User: Two sequences to begin with.
Target, a glutaredoxin domain-containing protein from Actinomycetota: MAGEIVVYTRPGCPFCFMLRRGLRKRKIRFTEVNIWEDPAAAAAVRAVADGNETVPTVHVAGQWLVNPKAAKVAELAAA
Starting binder, an antibody Fv with its VH and VL chains: VH: EVQLVESGGGLVQPGGSLRLSCAASGFTLSNYLIHWVRQAPGKGLEWVAATEVKEGFITYADSVKGRFTISADTSKNTAYLQMNSLRAEDTAVYYCARDDQELYDGFAYWGQGTLVTVSS VL: DIQMTQSPSSLSASVGDRVTITCRASQSILNDLAWYQQKPGKAPKLLIYSASNLASGVPSRFSGSRSGTDFTLTISSLQPEDFATYYCQQDDYIPTFGQGTKVEIK

Here is the predicted structure of the unmutated complex.
């Protein structure tokens, strides 16, 4: 639980693909959640993305990041 | 030996189409992310598109979105860049490159490039 | 979108000189920065990855460093085969390249 990184995605999301690539290059482990297959996950994203299902959205170190770059995720994961 | 060989470049009029090929050898194309990068004569490098063949993810630069389509034929171990509605500013040498994200941050393997000239 | 500002655009140097090229990222990319060498008519060759690691087969006179969003490529003693154009590339997001630095013989 502590230090867990959760990446909220959907099929065919180009920015999700680029974020995943950036995290893998940094050897950062994370869990992916497909919001199209998980209504609770979609609701969680809407709660932090002004009612939109904006992906990628990342939960890291107790914070929510909407459409972040991999470097920002990595900074918070190391803190 | 890992190799990438581009082909299909040539002279084409504005508004025309070309299909570039990136033939891979020494590795299985579908296990890697493939990038297209272009370089206008005398100019710098510009990223164009990428595909992760196995899962079918595709990303384009804004300058080519809607006009270029990336695809692959795994039976031929070859990636393709279909270029439509070509413009003079698309004139460049087009490279394909393999993303070695497990080993390198950049691209260690590039093809030799193929020249596309868009001129009336 | 992450922009890479590379400087200088060109420089003249003699064999044996120490050469320094810089790139600045428009936002944090941590160490996700590569350097390439390109000779006329050839594809780019990867020199440095992760800001400071030498790619396989690259001579030790090449080195890279980072200070925040500023990245430096150094050639400690320029050799005849080092006259080329050098590019930085960020790879944290959609890849972008610096404008290039042409290193010419004085």
């Amino acid at each position: 639980m502590a230090g867990e990184i959760v990446v909220y995605t959907r099929p065919g999301c180009p920015f999700c693909f680029m974020l995943r690539r950036g995290l893998r290059k940094r050897k950062i482990r994370f869990t992916e959640v497909n919001i199209w297959e998980d209504p609770a996950a979609a609701a969680a994203v809407r709660a932090v993305a002004d009612g939109n299902e904006t992906v990628p959205t990342v939960h890291v170190a107790g914070q929510w990041l909407v459409n972040p770059k991999a470097a920002k995720v990595a900074e918070l994961a190391a803190a | 030996e890992v190799q990438l060989v581009e082909s299909g470049g040539g002279l084409v009029q504005p508004g025309g189409s070309l299909r570039l090929s990136c033939a891979a050898s020494g590795f299985t194309l579908s296990n890697y992310l493939i990038h297209w990068v272009r370089q206008a004569p005398g100019k710098g490098l510009e990223w164009v598109a990428a595909t992760e063949v196995k899962e079918g993810f595709i990303t384009y630069a804004d300058s080519v979105k809607g006009r270029f389509t990336i695809s692959a034929d795994t039976s031929k171990n070859t990636a393709y860049l279909q270029m439509n509605s070509l413009r003079a500013e698309d004139t460049a040498v087009y490279y394909c490159a393999r993303d070695d994200q497990e080993l390198y941050d950049g691209f260690a393997y590039w093809g030799q490039g193929t020249l596309v000239t868009v001129s009336s | 979108d992450i922009q890479m500002t590379q400087s200088p655009s060109s420089l003249s140097a003699s064999v044996g000189d120490r050469v320094t090229i810089t790139c600045r990222a428009s936002q944090s990319i941590l160490n996700d920065l590569a350097w390439y060498q390109q000779k006329p008519g050839k594809a780019p060759k990867l020199l440095i990855y992760s800001a400071s690691n030498l790619a396989s087969g690259v001579p030790s006179r090449f080195s890279g460093s980072r200070s925040g969003t500023d990245f430096t490529l150094t050639i400690s003693s320029l050799q005849p085969e080092d006259f080329a154009t050098y590019y930085c590339q960020q790879d944290d997001y959609i890849p972008t390249f610096g404008q290039g630095t042409k290193v010419e013989i004085k």
Which part of the target does this antibody face?

Expert: In the model, it faces a patch that is part greasy, part strongly basic. VH Leu33, Glu52 and Phe57 lie against the target's Phe17, and VL Tyr93 against its Phe15. Around them are the target's Arg21, Lys25 and Arg26, met by acids: VH Asp99, VL Asp32, VL Asp91 and VL Asp92. VL Leu30 rests on the target's Ala71 and Glu75. Residues are numbered sequentially along each chain. No laboratory measurements enter here: the structures and the binding effects are all computed, so real binding remains unknown.

User: Take VL Leu30 to Thr, in CDR-L1. Is it a gain-of-affinity substitution?

Expert: No, predicted affinity is about unchanged, and the running best stays as it is. Leu30 touches the target's Ala71 and Glu75; Thr30 holds no lasting contact. The modelled pose shifts, and VH Glu52 gains salt bridges with the target's Arg20 and Arg24 while VL Ser28 loses its hydrogen bond to Glu75. Those new charge pairs may offset the lost contacts.

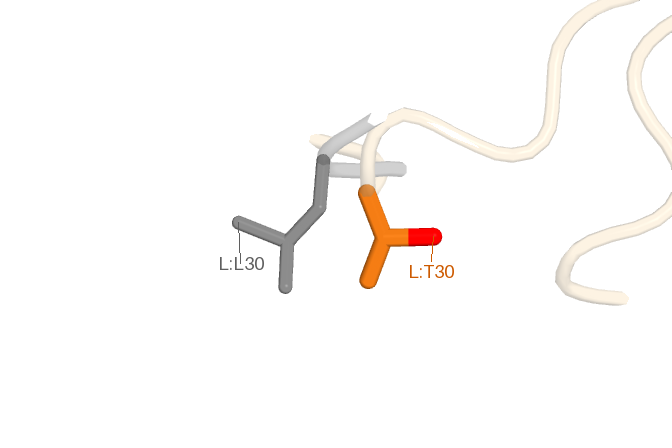
VL Leu30 to Thr, old side chain gray and new one orange, with the old binder laid onto the new pose; no target residue is close enough to be drawn. These views use one predicted model apiece and draw its polar contacts as dashes; only those that persist from model to model count as bonds in the text.

User: Next, two CDR-L3 substitutions together: VL Asp92 to Arg and VL Tyr93 to Trp. Do they confer improved recognition of the target?

Expert: No, predicted recognition worsens, and neither is kept. In the running best, Asp92 forms a salt bridge with the target's Arg26 and a hydrogen bond to the backbone of Ala71, while Tyr93 lies on Phe15. For this candidate the model finds no dependable placement. Arg92 would put positive charge where an acid met a target arginine, a likely contributor, though the pair can't be separated.

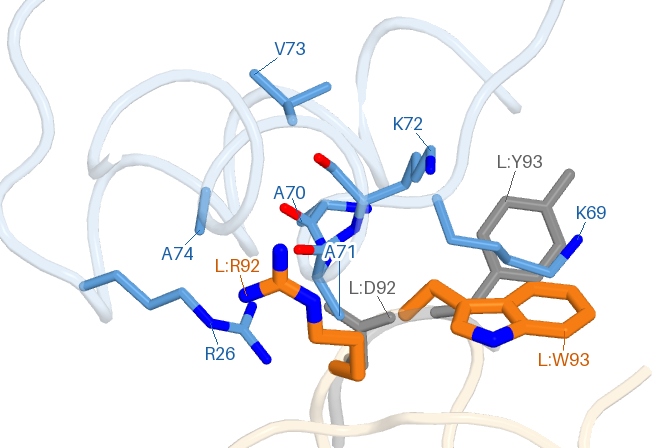
VL Asp92 to Arg and Tyr93 to Trp, laid onto the earlier design's pose, near target Arg26, Lys69 and Ala71.

User: What's the binding outcome of VH Phe57 to Tyr, VH Asp99 to Ser and VL Asp92 to Ser, combined?

Expert: A predicted reduction; the running best is unchanged. Phe57, in CDR-H2, lies on the target's Phe17. Asp99, in CDR-H3, pairs with Arg21, and VL Asp92 with Arg26. The candidate has no dependable modelled placement, so its new contacts can't be read. Serine is uncharged, so losing two acids opposite target arginines probably matters, but the share of each substitution is unknown.

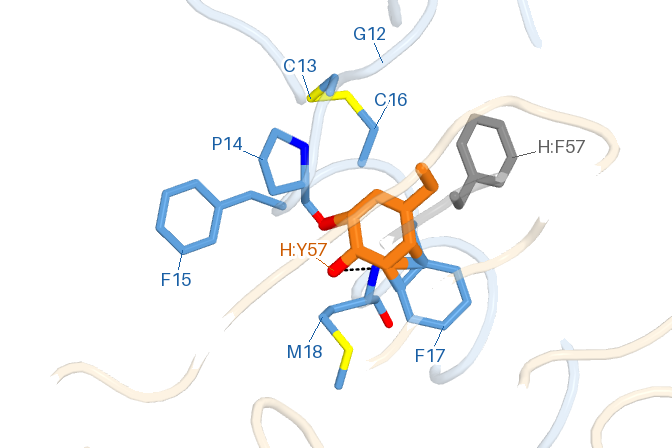
VH Phe57 to Tyr, near target Pro14, Phe15, Phe17 and Met18.

User: True or false: relative to the running best, VH Asp105 to Ser, VL Asp92 to Tyr and VL Tyr93 to Asp would together favor binding to the target.

Expert: False; the prediction is that they would disfavor it, so none is carried forward. VH Asp105, in CDR-H3, meets the target's Lys25, partly through a backbone hydrogen bond. VL Asp92 pairs with Arg26, and Tyr93 covers Phe15. Again the model settles on no clear arrangement. The loss of acid at 92 may contribute, even with a new acid next door, but the three can't be told apart.

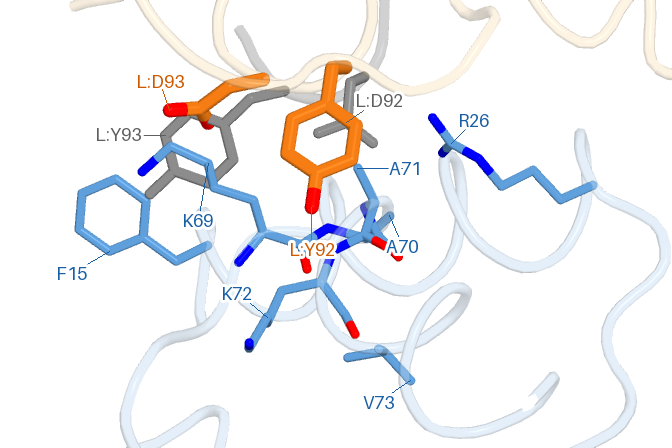
VL Asp92 to Tyr and Tyr93 to Asp, laid onto the earlier design's pose, near target Phe15, Arg26, Lys69 and Ala71.

User: Does VL Ile29 to Phe, in CDR-L1, make this binder stickier to the target?

Expert: No, it is predicted to be less sticky, and Ile29 stays. Its contact is a hydrogen bond from its own backbone to the target's Arg26. With Phe29 the model gives no trustworthy pose. Phenylalanine is larger, so it may disturb the loop that presents this backbone, though the contacts can't confirm that.

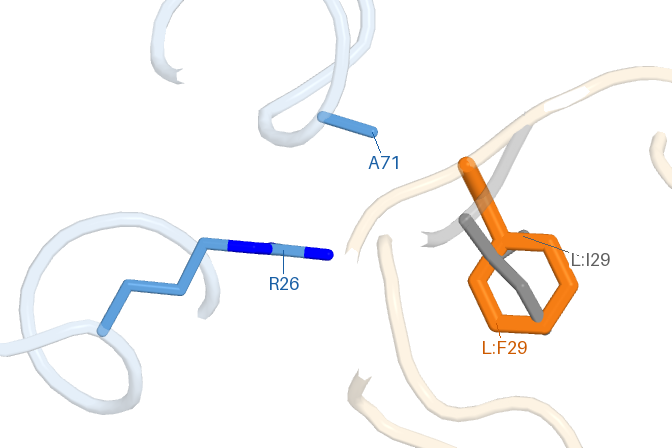
VL Ile29 to Phe, laid onto the earlier design's pose, near target Arg26 and Ala71.

User: Characterise the binding outcome of VH Gln101 to Glu, in CDR-H3.

Expert: Improved binding, by prediction; Glu101 joins the running best. Both Gln101 and Glu101 lie against the target's Lys25. The side chains are similar in size, but glutamate adds a negative charge beside a positive lysine, the likely reason for the gain. Elsewhere, VL Tyr93 picks up the target's Met18, and VL Asp91 gives up some packing on Lys25.

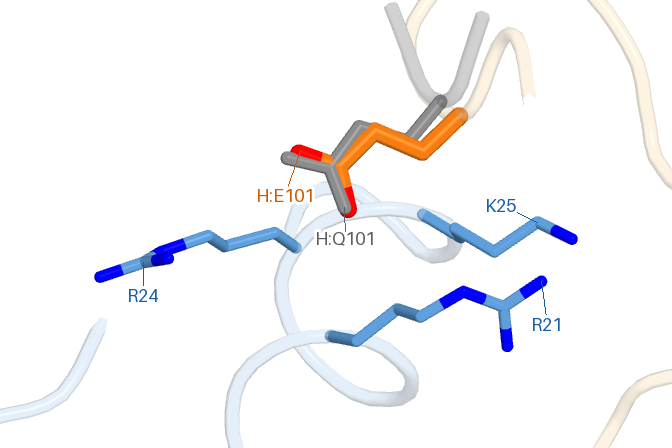
VH Gln101 to Glu, near target Arg21, Arg24 and Lys25.

User: On that design, are VH Asp105 to Gln and VL Leu30 to His gain-of-affinity substitutions as a pair?

Expert: No, the pair is predicted to reduce affinity, and the running best stands. Asp105 now makes only marginal contact with the target's Lys25, while Leu30 rests on Ala71 and Glu75. The candidate's interface isn't reliably modelled. Gln105 gives up a negative charge near a lysine and His30 is more polar than leucine; either could contribute, and nothing here separates them.

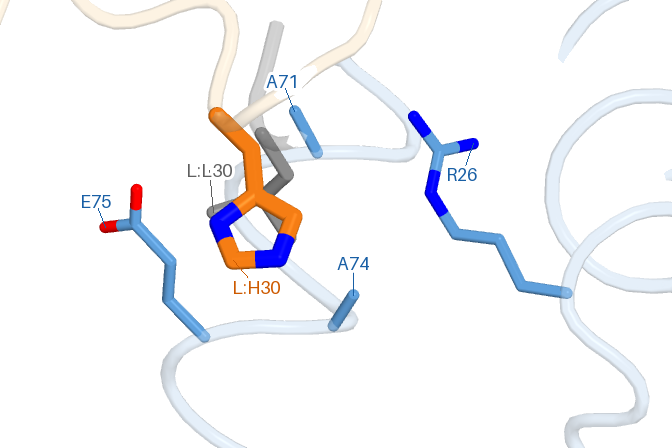
VL Leu30 to His, near target Arg26, Ala71, Ala74 and Glu75.

User: Do VL Asp92 to Asn and VL Tyr93 to Asp, together, confer improved recognition of the target?

Expert: No, predicted recognition worsens; both are dropped. Asp92's salt bridge with the target's Arg26 fades to a glancing touch from Asn92, as expected when the charge goes. Tyr93 leaves Phe15 and Met18, and Asp93 instead pairs with Lys69. VH Glu101 also gains a salt bridge with Arg24, but VL Ile29 loses its backbone bond to Arg26 and VL Leu30 its hold on Ala71. The new charge pairs evidently don't make up the difference.

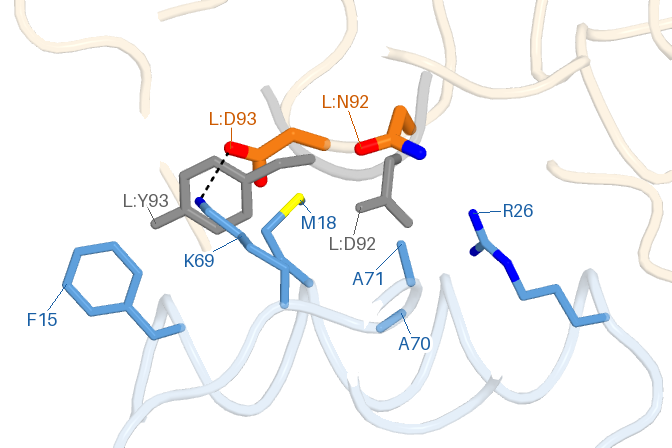
VL Asp92 to Asn and Tyr93 to Asp, near target Phe15, Met18, Arg26 and Lys69.

User: What's the binding outcome of VL Leu30 to Gly alone?

Expert: A predicted reduction, so Leu30 remains. Leucine covers the target's Ala71 and Glu75; glycine has no side chain to do so and only grazes Ala71. That lost nonpolar surface is the probable cause. VL Tyr93 also loses Met18, and VH Glu55 a salt bridge with Arg20.

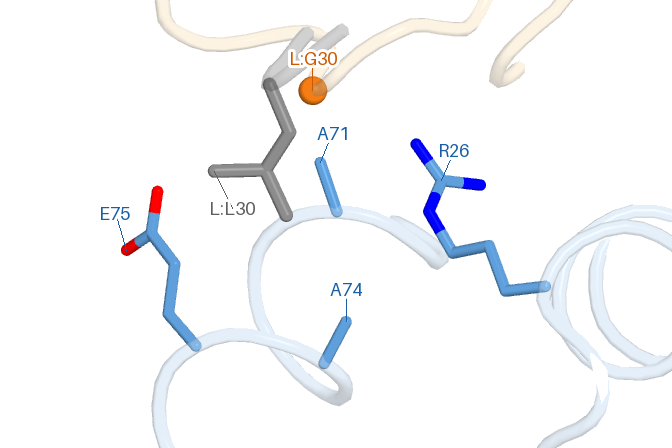
VL Leu30 to Gly, near target Arg26, Ala71, Ala74 and Glu75.

User: True or false: relative to the running best, VH Thr59 to Ile, in CDR-H2, plus VL Tyr93 to Ser would favor binding to the target.

Expert: True, and by a large predicted margin; both are carried forward. Thr59 has no lasting contact, whereas Ile59 lies on the target's Pro14, a sensible nonpolar match. Tyr93 gives up Phe15 and Met18, and the smaller Ser93 sits on Lys69. VH Glu101 gains a salt bridge with Arg24, and VL Asp92 reaches Ala70. The two substitutions arrive together, so neither can claim the gain.

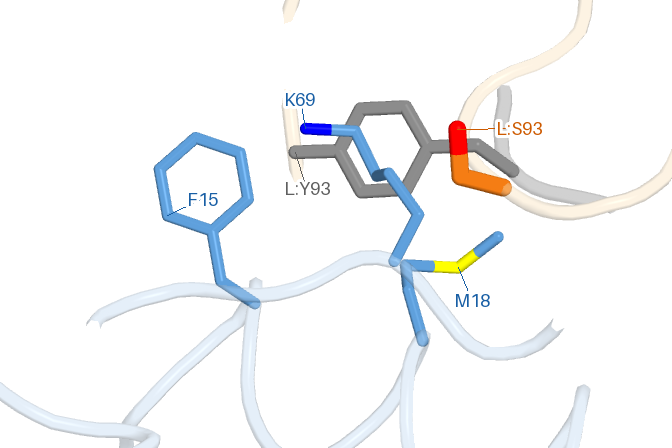
VL Tyr93 to Ser, near target Phe15, Met18 and Lys69.

User: Do VH Asp99 to Ser, VL Ile29 to Phe and VL Asp91 to Glu together make this binder stickier to the target?

Expert: No, far less sticky by prediction, and none is kept. Asp99 pairs with the target's Arg21. Ile29 offers its backbone to Arg26. Asp91, in CDR-L3, bonds to both Arg21 and Lys25 through its backbone and its charge. The candidate yields no dependable pose. Glu91 keeps the charge but is longer, which may not suit so closely engaged a position; the blame can't be divided among the three.

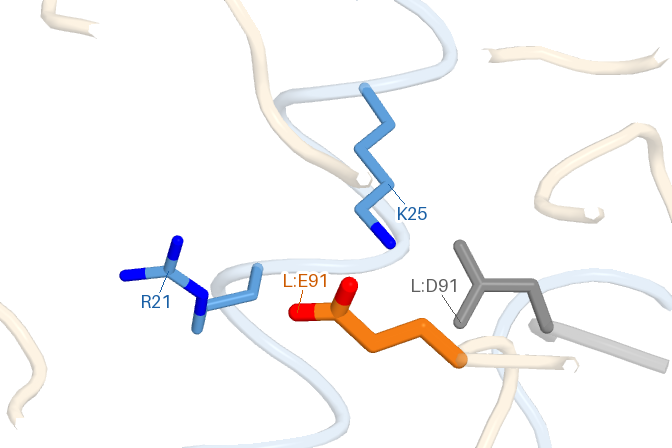
VL Asp91 to Glu, near target Arg21 and Lys25.

User: Characterise the binding outcome of VL Leu30 to Phe.

Expert: Strongly impaired binding, by prediction; Leu30 stays. Phe30 keeps leucine's contacts with the target's Arg26, Ala71 and Glu75, and adds Ala74. Yet VH Ile59 loses Pro14, and VH Asp105 and VL Asp32 both lose salt bridges with Lys25, while VH Asp99 gains one there. The bulkier ring may cost more elsewhere than it earns locally, though the contacts don't fully explain so large a drop.

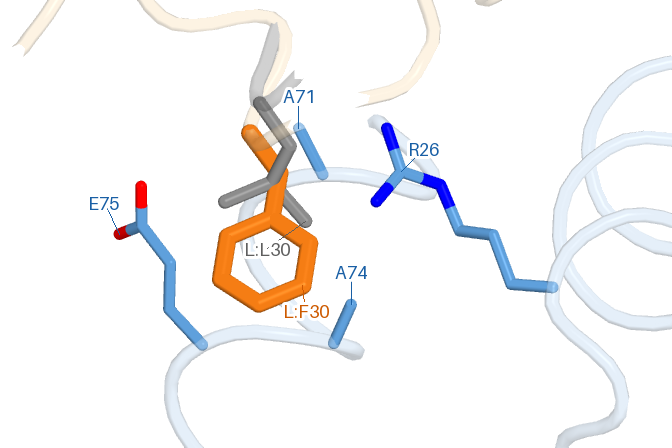
VL Leu30 to Phe, near target Arg26, Ala71, Ala74 and Glu75.

User: Are VL Leu30 to Gly and VL Ser93 to Tyr, made together, gain-of-affinity substitutions?

Expert: No, they are predicted to reduce affinity, and the running best holds. Gly30 barely reaches the target's Arg26 and Ala71, where leucine had a firm hold that included Glu75. Tyr93 regains Phe15 and keeps Lys69, but VL Ser28 loses its hydrogen bond to Glu75. Glycine's missing side chain is a likely factor; what Tyr93 contributes isn't isolated.

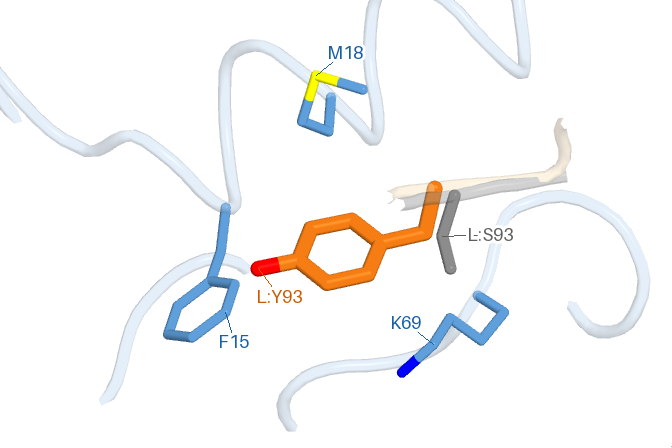
VL Ser93 to Tyr, near target Phe15, Met18 and Lys69.

User: Do VH Phe57 to Trp, VH Asp99 to Trp and VL Asp92 to Thr confer improved recognition of the target?

Expert: No, predicted recognition worsens greatly, and all three are dropped. Phe57 now spans the target's Pro14, Phe17 and Met18; Asp99 pairs with Arg21; VL Asp92 pairs with Arg26 and bonds to the backbone of Ala71. The model can't place the candidate dependably. Two acids facing arginines are gone, a probable part of the loss, but Trp57's own effect is unknown.

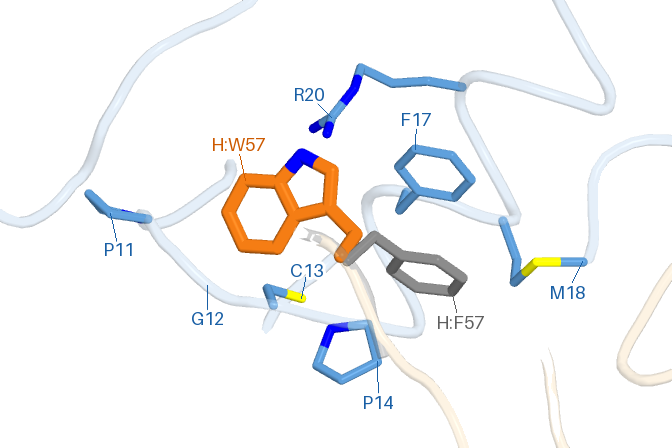
VH Phe57 to Trp, laid onto the earlier design's pose, near target Pro14, Phe17, Met18 and Arg20.

User: What's the binding outcome of VH Glu52 to Leu, VH Glu102 to Asp and VH Ala108 to Tyr, combined?

Expert: A predicted improvement; all three join the running best. Leu52, in CDR-H2, stays on the target's Phe17 as Glu52 did, and a nonpolar side chain plausibly suits that ring better. Positions 102 and 108, in CDR-H3, have no lasting target contact before or after. The contacts therefore hint at Leu52 without proving it, and the others may act indirectly.

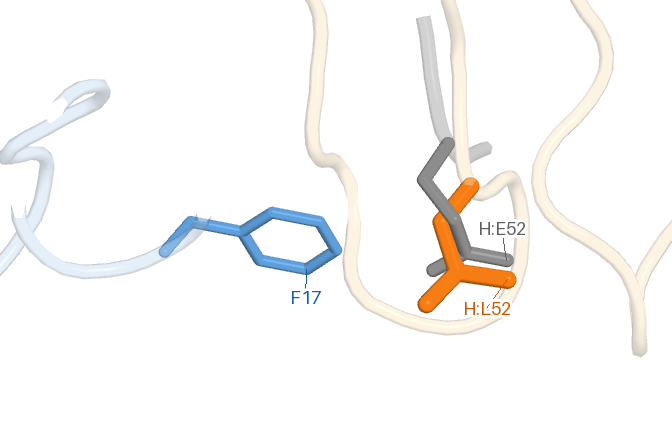
VH Glu52 to Leu, near target Phe17.

User: True or false: relative to the running best, VL Ser93 to Arg would favor binding to the target.

Expert: False; predicted binding would be about unchanged, so Ser93 stays. Arg93 gains much locally: the target's Phe15, plus hydrogen bonds to Asn67 and to the backbone of Pro68. But it also sits near Lys69, another positive charge. Meanwhile VL Asp91 loses its backbone bonds to Arg21 and Lys25, and VL Asp92 its salt bridge with Arg26. Gains and losses seem to cancel.

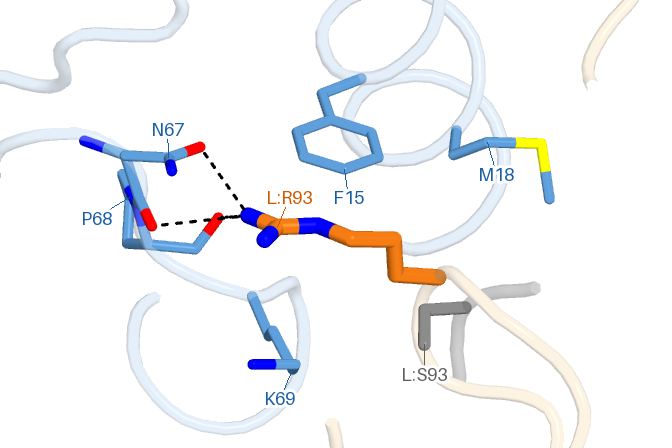
VL Ser93 to Arg, near target Phe15, Met18, Asn67, Pro68 and Lys69.

User: Which design finishes as the overall best, and what does this target want from a binder?

Expert: The best is the design carrying VH Leu52, Ile59, Glu101, Asp102 and Tyr108 with VL Ser93, predicted to be far better than the start.
Final binder, VH and VL: VH: EVQLVESGGGLVQPGGSLRLSCAASGFTLSNYLIHWVRQAPGKGLEWVAATLVKEGFIIYADSVKGRFTISADTSKNTAYLQMNSLRAEDTAVYYCARDDEDLYDGFYYWGQGTLVTVSS VL: DIQMTQSPSSLSASVGDRVTITCRASQSILNDLAWYQQKPGKAPKLLIYSASNLASGVPSRFSGSRSGTDFTLTISSLQPEDFATYYCQQDDSIPTFGQGTKVEIK

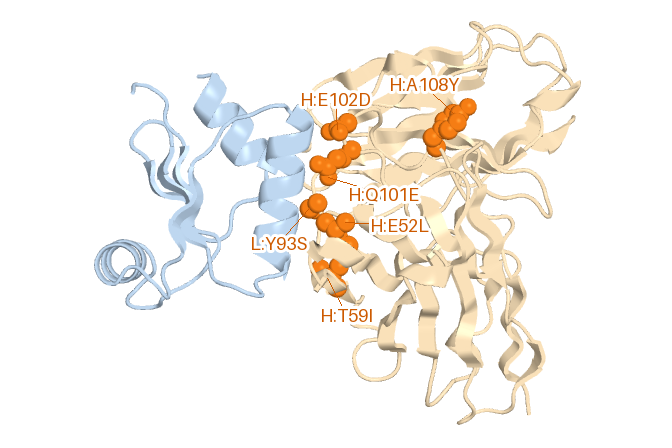
The whole final complex, target pale blue and binder pale orange, with side chains that differ from the start as orange spheres.

The predictions favor two matched surfaces. Against the target's Pro14 and Phe17, they favor nonpolar side chains at VH 33, 52, 57 and 59, though the gains with Leu52 and Ile59 came alongside other substitutions. Against its Arg21, Arg24, Lys25 and Arg26, they favor acids: VH Asp99, Glu101 and Asp105, with VL Asp32, Asp91 and Asp92. Only Glu101 was isolated as a gain. Every candidate that replaced Asp92 fared worse, but always in company, and the same caution applies to Asp91, Asp99 and Asp105.

At VL 30, leucine looks like the right size: glycine alone is predicted worse, phenylalanine far worse, and threonine about equal. VL Ile29 is best left alone, since phenylalanine there is predicted to hurt by itself. VL 93 accepts serine or arginine about equally, so extra contacts there don't guarantee a gain. Above all, avoid removing acids that face the target's basic residues, or adding bulk at VL 29 or 30.